# A nanobody against an HMA domain

The target is an HMA domain-containing protein from Leadbetterella byssophila, possibly just one domain of it, and the binder is a 118-residue nanobody.

Target sequence: MKEPHPQLPELMQRIIFRTDPPSLLKLETLSIELKNVGISNFDVDFETCEISVVCPHVKSIQQVECALRKAGFKCPRLK

Starting nanobody: QVQLVESGGGLVQAGGSLRLSCVVSGSDFSKKYYGWYRQAPGKQRELVAAIYPDGSAEYVDSVKGRFTISKDNAKKTVYLQMNSLKPEDTADYFCNLFITRGGFSKVWGQGTQVTVSS

The two are predicted to dock like this:
Amino acid sequence: MKEPHPQLPELMQRIIFRTDPPSLLKLETLSIELKNVGISNFDVDFETCEISVVCPHVKSIQQVECALRKAGFKCPRLK
Amino acid sequence: QVQLVESGGGLVQAGGSLRLSCVVSGSDFSKKYYGWYRQAPGKQRELVAAIYPDGSAEYVDSVKGRFTISKDNAKKTVYLQMNSLKPEDTADYFCNLFITRGGFSKVWGQGTQVTVSS
């Protein structure tokens, strides 16, 4: 058995992706995909085409990018 | 606080049509984002259609060409015209307001049941 699962303080990070134009359908799918990896909140800026996620540092930028691609964003670029 | 009240559900034969209505309380109706979701028994609630402030719309593939979302700013009402209904469209239908600032979240109505018999 692996060690007990201690509650450690986690530093939060803000990840910002510039994306292709967001749509409500893509945002709905993104919400689902982010929840699947333990991320329950994000912001969208329709004018700048930016999606901002605040999550613990234990989450990788790759997990967020993967969720964006699964939601149909084709060119997410880390800002 | 925004409240959404759906109506227009009922029993209809396959191939038939229904028009759902969603009356929205609150200010700034015309500047907000709305949608229709559905939930079949034992399944998760899923997005069906969404409408933007300018009246443009998006649809999931399973309803494209059969369903039309629209709105009437004067009546503060969102509509879902459902044509060519199939038994698999049977579900509770929920209207929602999308909140897109300070996160992405939804305010729900209480739903209206649509039953499509074969």

Numbering runs sequentially along each chain, not by an antibody scheme. All structures and binding changes here are computed, and none is measured at the bench.

The starting design surrounds the target's Leu24 with Tyr33 from CDR1, Ala50 and Tyr52 from CDR2, and Phe98 from CDR3. Nearby, the binder's Glu58 hydrogen-bonds to target Ser23. The target's Glu28 meets framework residues Tyr37 and Leu47 and forms a salt bridge with Lys106 of CDR3. That loop also runs alongside target Phe42 and Asp43, laying its Phe104 against the neighboring helix.

Each variant is compared with the baseline, the best design so far, and its edits carry forward only if it improves on that design.

## The Leu24 region and the CDR3 edge

Next to the baseline, the I51N and F98L variant is predicted to bind much worse. It has no reliable pose to inspect. In the baseline, Ile51 of CDR2 only grazes target Leu24, while Phe98 rests against it. The smaller leucine may cover it less well, or the polar asparagine may unsettle CDR2.

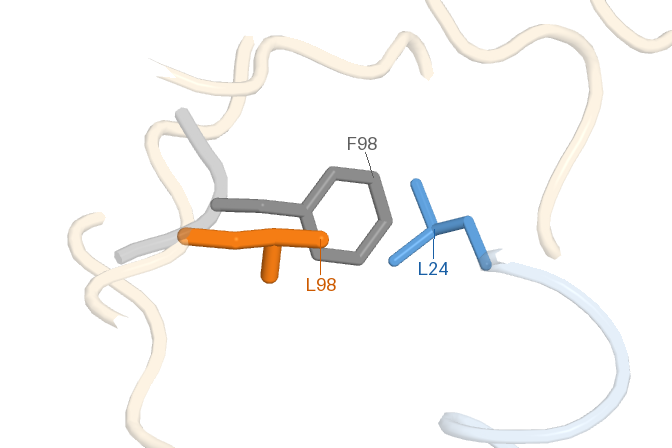
F98L beside target Leu24, with the old side chain gray, the new one orange and target residues blue. Here and below, any dashes link polar atoms that lie close in one sampled model; a bond that most other predictions lack is treated as absent in the text.

The CDR2 edits E58Q and Y59I probably leave the binder holding the target less tightly. Gln58 still hydrogen-bonds to target Ser23 and the Leu24 backbone, and adds a bond to the Leu25 backbone. Ile59 loses the tyrosine's faint touch on target Leu25. With the hydrogen bonds preserved, the contacts offer no clear explanation.

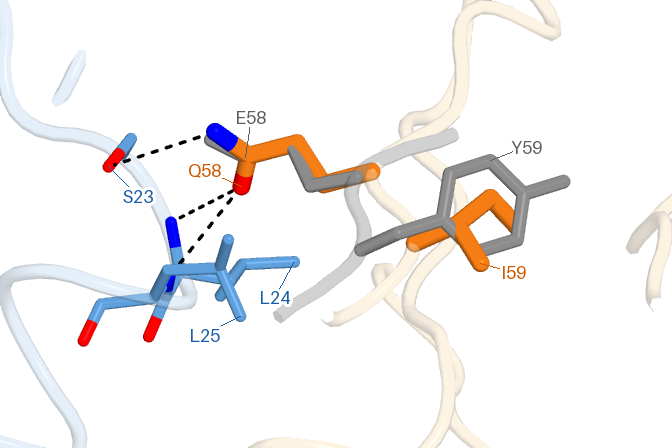
E58Q and Y59I with target Ser23, Leu24 and Leu25.

Placed in the baseline, G103R and F104L shift predicted binding very unfavorably. Arg103 keeps the backbone bond to target Asp43 and adds contact with Asn41. Leu104 still meets target Leu27 and Phe42 and reaches Val44, but gives up Glu28 and Ser31. A flat aromatic ring may span this surface better, although the bulky arginine could also be responsible.

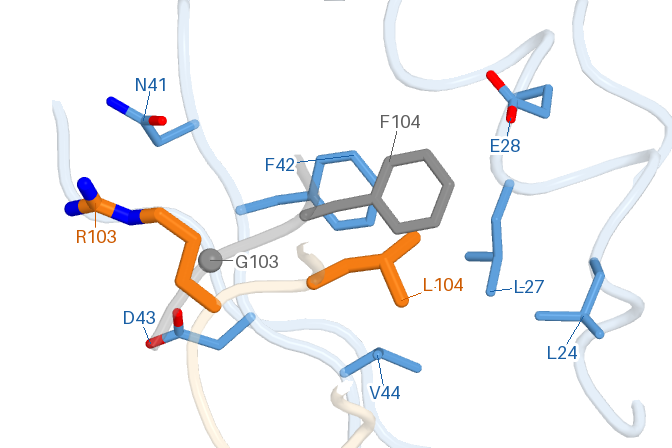
G103R and F104L with target Leu24, Leu27, Glu28 and Asn41 through Val44.

After E58K and Y59H, the binder is expected to hold on far more loosely. The model cannot place it with confidence. Glu58 sits at the start of a target helix, where exposed backbone NH groups welcome a hydrogen-bond acceptor. Lysine's side chain cannot play that role, a plausible cost alongside any effect of His59.

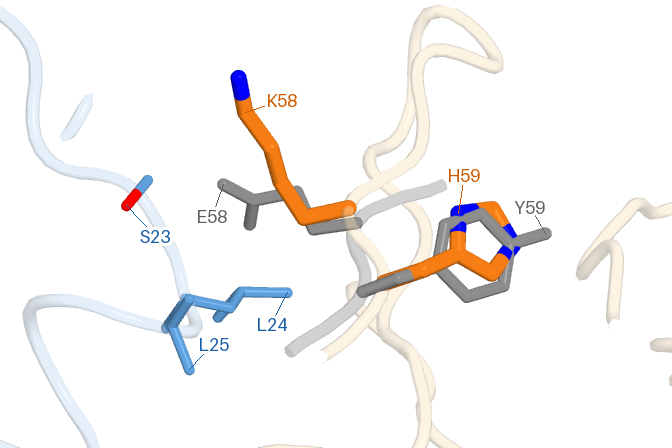
E58K and Y59H near target Ser23, Leu24 and Leu25.

The Y52Q and F104L variant binds worse than the baseline in the prediction. The binder's Tyr52 both lies against target Leu24 and hydrogen-bonds to its backbone, whereas Gln52 merely brushes Pro22 and Leu24. Leu104 touches target Leu27 and Glu28 but loses Ser31 and Phe42, whose backbone now pairs with binder Gly102 and Gly103. Losing either ring could explain the decline.

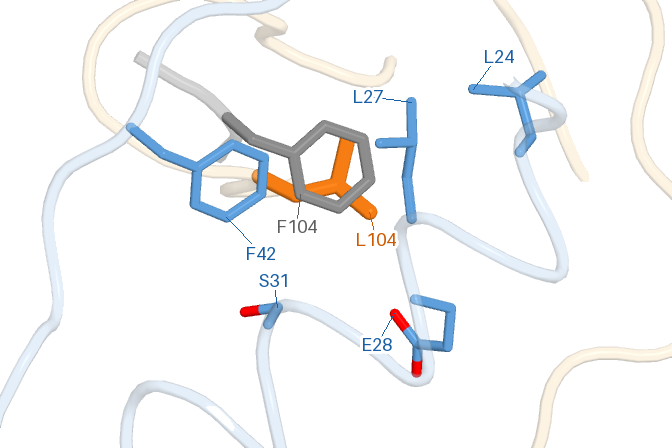
F104L with target Leu24, Leu27, Glu28, Ser31 and Phe42.

A50L and K106S probably weaken binding greatly. No dependable pose emerges. Leucine may crowd the space where the binder's small Ala50 meets target Leu24, and serine cannot reproduce Lys106's salt bridge to target Glu28.

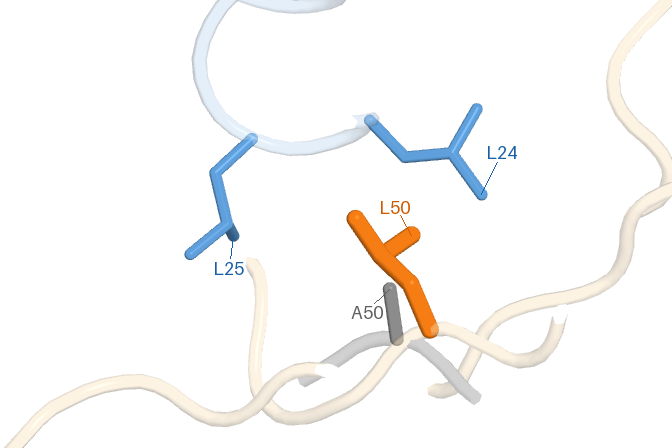
A50L beside target Leu24 and Leu25.

## CDR1 and the neighboring loops

Introducing Y33M and Y52N moves computed binding sharply in the unfavorable direction. Met33 preserves the tyrosine's contacts with target Leu24 and Phe46. Asn52, like glutamine before it, loses the packing and backbone bond at target Leu24, suggesting that a small amide cannot do both of tyrosine's jobs.

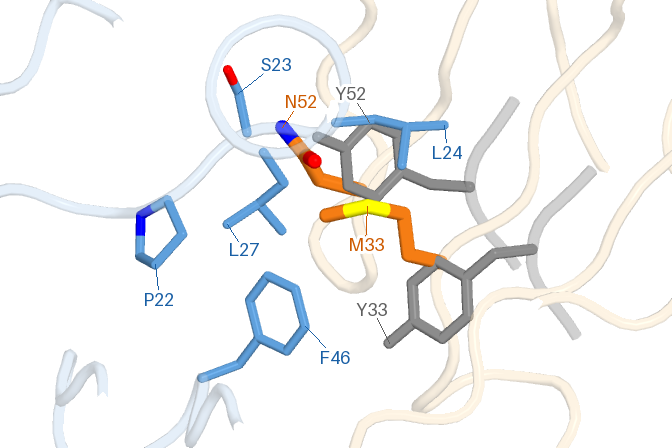
Y33M and Y52N with target Pro22, Ser23, Leu24, Leu27 and Phe46.

With Y33M and F104I, the modelled grip is much looser than the baseline's. Met33 again keeps both partners, but Ile104 retains only packing against target Leu27 and Phe42, losing the backbone bond to the latter. Framework Tyr37 and Leu47 also stop packing against target Glu28, so the binder appears to settle differently.

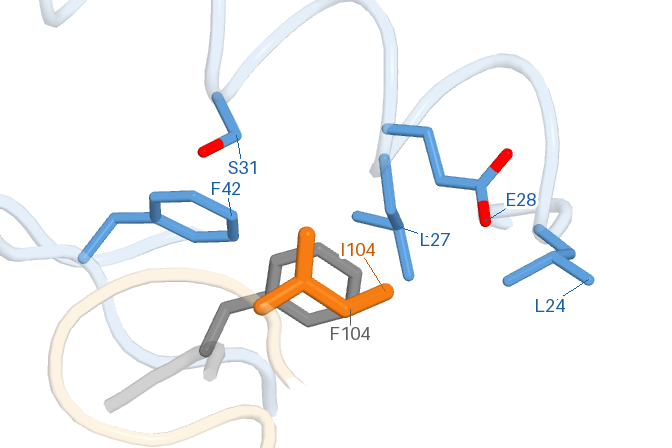
F104I with target Leu24, Leu27, Glu28, Ser31 and Phe42.

Compared with the baseline, the Y33T and G102V variant is predicted to bind far worse. Its pose is too uncertain to read. Threonine may be too short to cover target Leu24 and Phe46 as Tyr33 does, while valine constrains the binder backbone where Gly102 bonds to target Asp43.

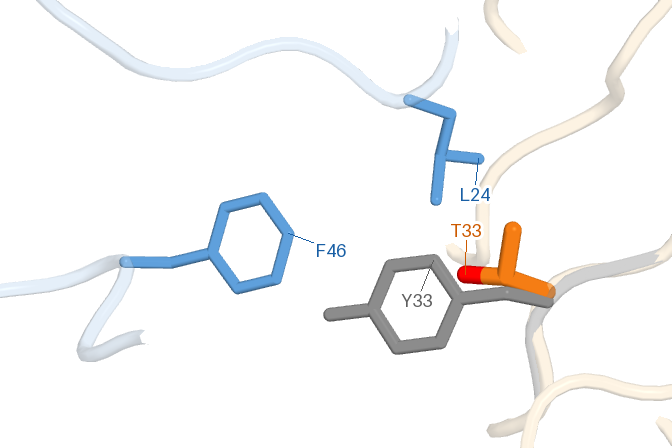
Y33T, overlaid on the baseline pose, with target Leu24 and Phe46.

Y59F and G102I probably leave binding about as tight as before. Phe59 still just grazes target Leu25, and Ile102 keeps the backbone bond to target Asp43. Binder Thr100 and Arg101 gain bonds to target Val44 and Asp45, respectively, without evident benefit. Position 102 can thus accept a branched side chain, which casts suspicion on Y33T in the previous variant.

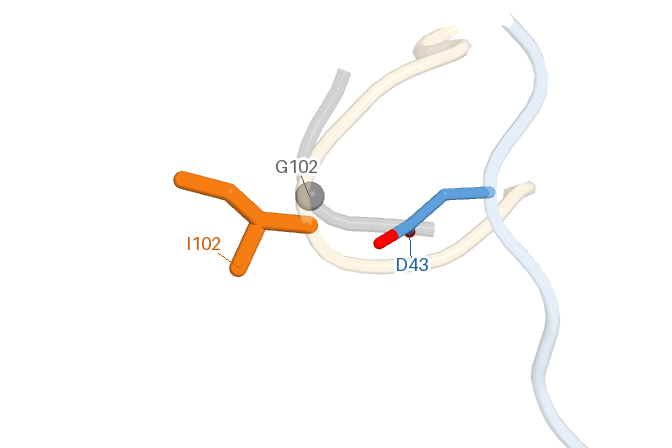
G102I beside target Asp43.

Adding E58Y and F104Y to the baseline shifts expected binding strongly for the worse. The model finds no convincing arrangement. Tyr58 may fit poorly where glutamate bonds to target Ser23 and Leu24, and Tyr104 adds a hydroxyl that may find no room near target Leu27 and Phe42.

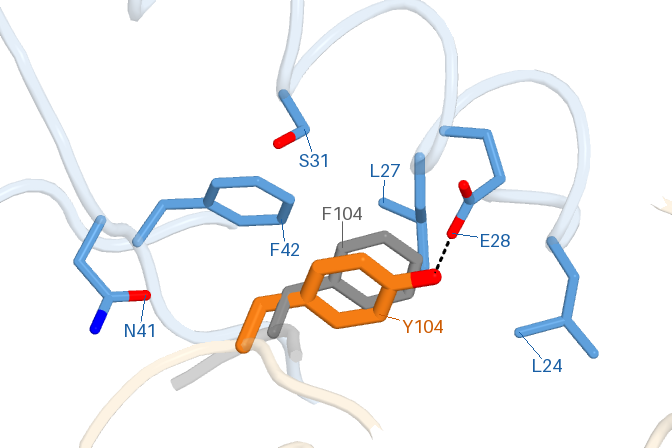
F104Y with target Leu24, Leu27, Glu28, Ser31, Asn41 and Phe42.

After K32H and Y33R, the binder is predicted to hold on about as tightly as the baseline does. Neither lysine nor histidine at binder position 32 makes a lasting contact. Arg33 takes over the packing against target Leu24 and Phe46, plausibly through its long hydrocarbon stem and flat guanidinium group.

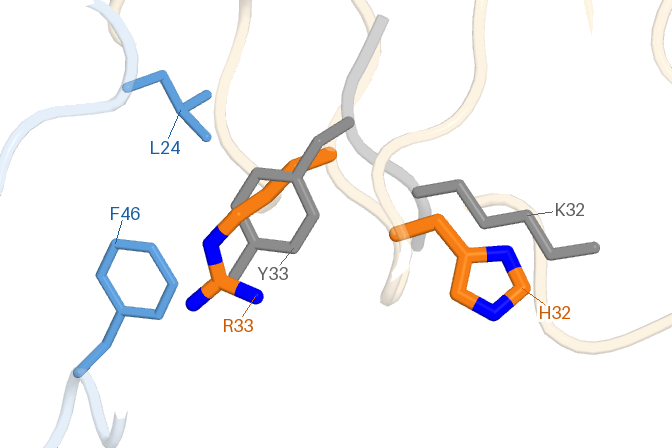
K32H and Y33R with target Leu24 and Phe46.

## Contacts around target Asn41, Asp43 and Phe46

Next to the baseline, the R101E and G103S variant is predicted to bind better. Arg101 only skims target Asp43, and Glu101 makes no persistent contact. Ser103 keeps glycine's backbone bond to Asp43 and adds packing against target Asn41. That addition may help, although the charge reversal could too, and binder Gly102 and Phe104 lose some contacts. Both edits enter the baseline.

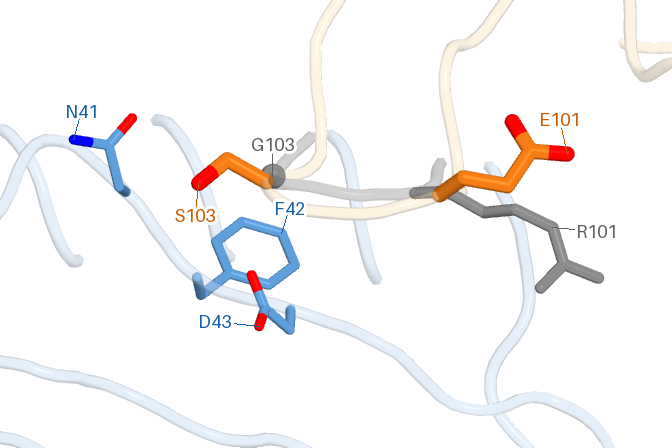
R101E and G103S with target Asn41, Phe42 and Asp43.

S103G and K106R probably leave the binder attached less tightly. Returning to glycine removes the contact with target Asn41. Arg106 maintains the salt bridge to target Glu28 and adds a hydrogen bond to Ser31. The decline fits a useful role for the binder's Ser103, though the arginine may carry its own cost.

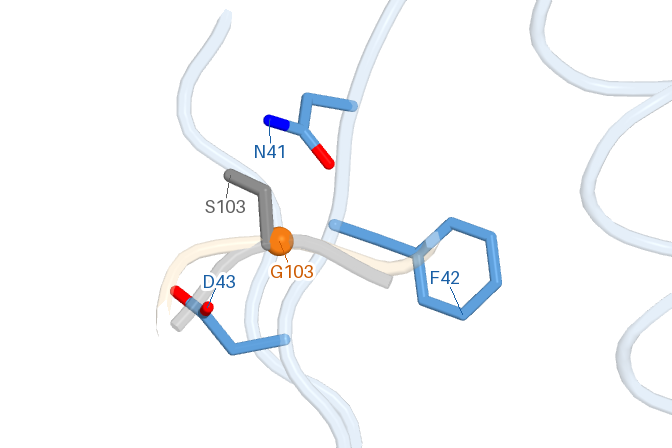
S103G with target Asn41, Phe42 and Asp43.

In this baseline, Y33Q and Y59W shift modelled binding unfavorably. Gln33 touches target Leu24 but no longer Phe46, while the larger Trp59 still only brushes target Leu25. The missing Phe46 contact is a likely contributor.

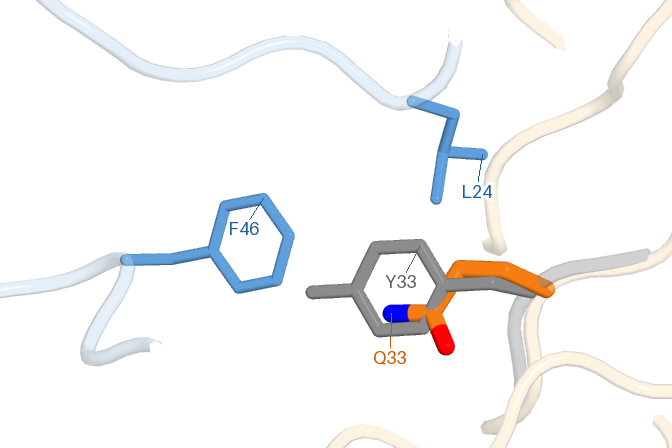
Y33Q with target Leu24 and Phe46.

After Y33P and S103G, the binder is expected to hold on much more loosely. Pro33 still touches target Leu24 and Phe46, but Gly103 loses target Asn41 and moves its backbone bond from Asp43 to Phe42. Framework packing against target Glu28 also disappears. Proline may distort CDR1, and glycine may let CDR3 slip.

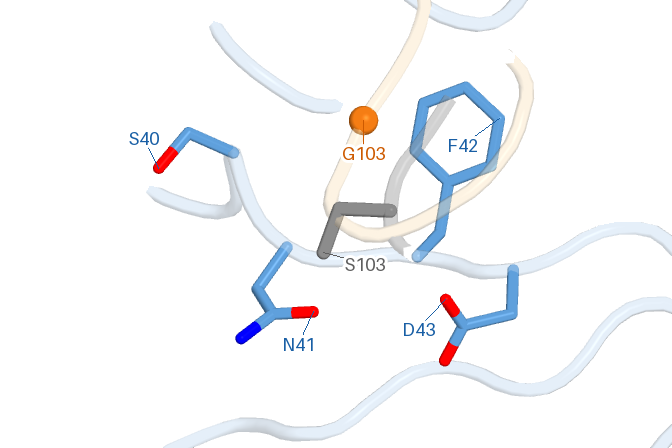
S103G with target Ser40, Asn41, Phe42 and Asp43.

Against the baseline, the Y33R and S103T variant binds better in the prediction. Arg33 preserves the contacts with target Leu24 and Phe46. Thr103 retains serine's contacts and adds a side-chain hydrogen bond to target Asp43, while binder Gly102 pairs with the backbone of target Val44. Since Y33R made little difference alongside K32H, threonine is the likelier source of the gain, though neither edit is tested alone. Both are kept.

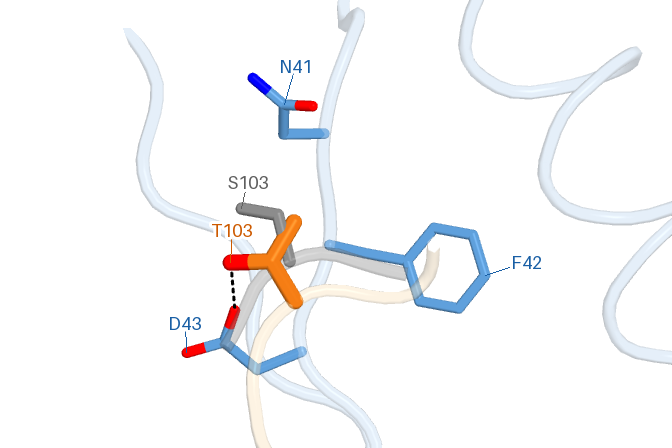
S103T with target Asn41, Phe42 and Asp43.

## What this target asks of a binder

The best design overall carries Y33R, R101E and G103T. Its interface is modelled with confidence, and it is predicted to bind better than the starting nanobody.

Final nanobody: QVQLVESGGGLVQAGGSLRLSCVVSGSDFSKKRYGWYRQAPGKQRELVAAIYPDGSAEYVDSVKGRFTISKDNAKKTVYLQMNSLKPEDTADYFCNLFITEGTFSKVWGQGTQVTVSS

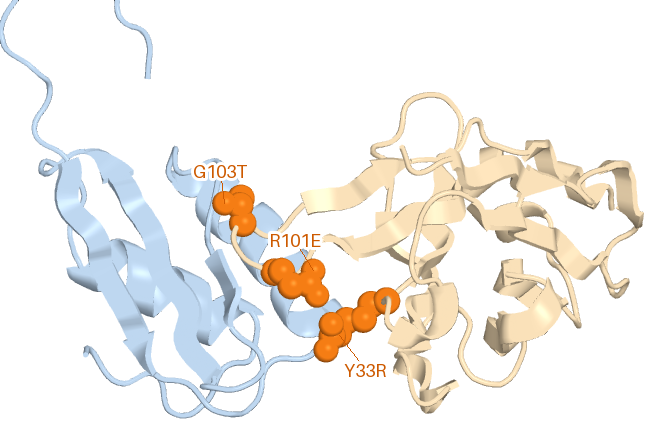
The whole final complex, with the target pale blue, the binder pale orange and side chains that differ from the start as orange spheres.

Because every variant pairs two edits, single-position preferences remain inferences. The predictions favor enclosing target Leu24 with a small binder residue at 50, aromatic rings at 52 and 98, and tyrosine or arginine at 33, which also covers target Phe46. They favor keeping binder Glu58 at the start of the target helix, and Tyr37, Leu47 and Lys106 around target Glu28.

Along CDR3, they favor backbone pairing with target residues 42 to 44, a small hydroxyl side chain at 103, and phenylalanine at 104 against target Leu27 and Phe42. Binder positions 32, 59 and 102 accept at least some change. The predictions argue against amides at 52, replacing Glu58 or Phe104, and methionine, threonine, glutamine or proline at 33, even where the original contacts appear to survive.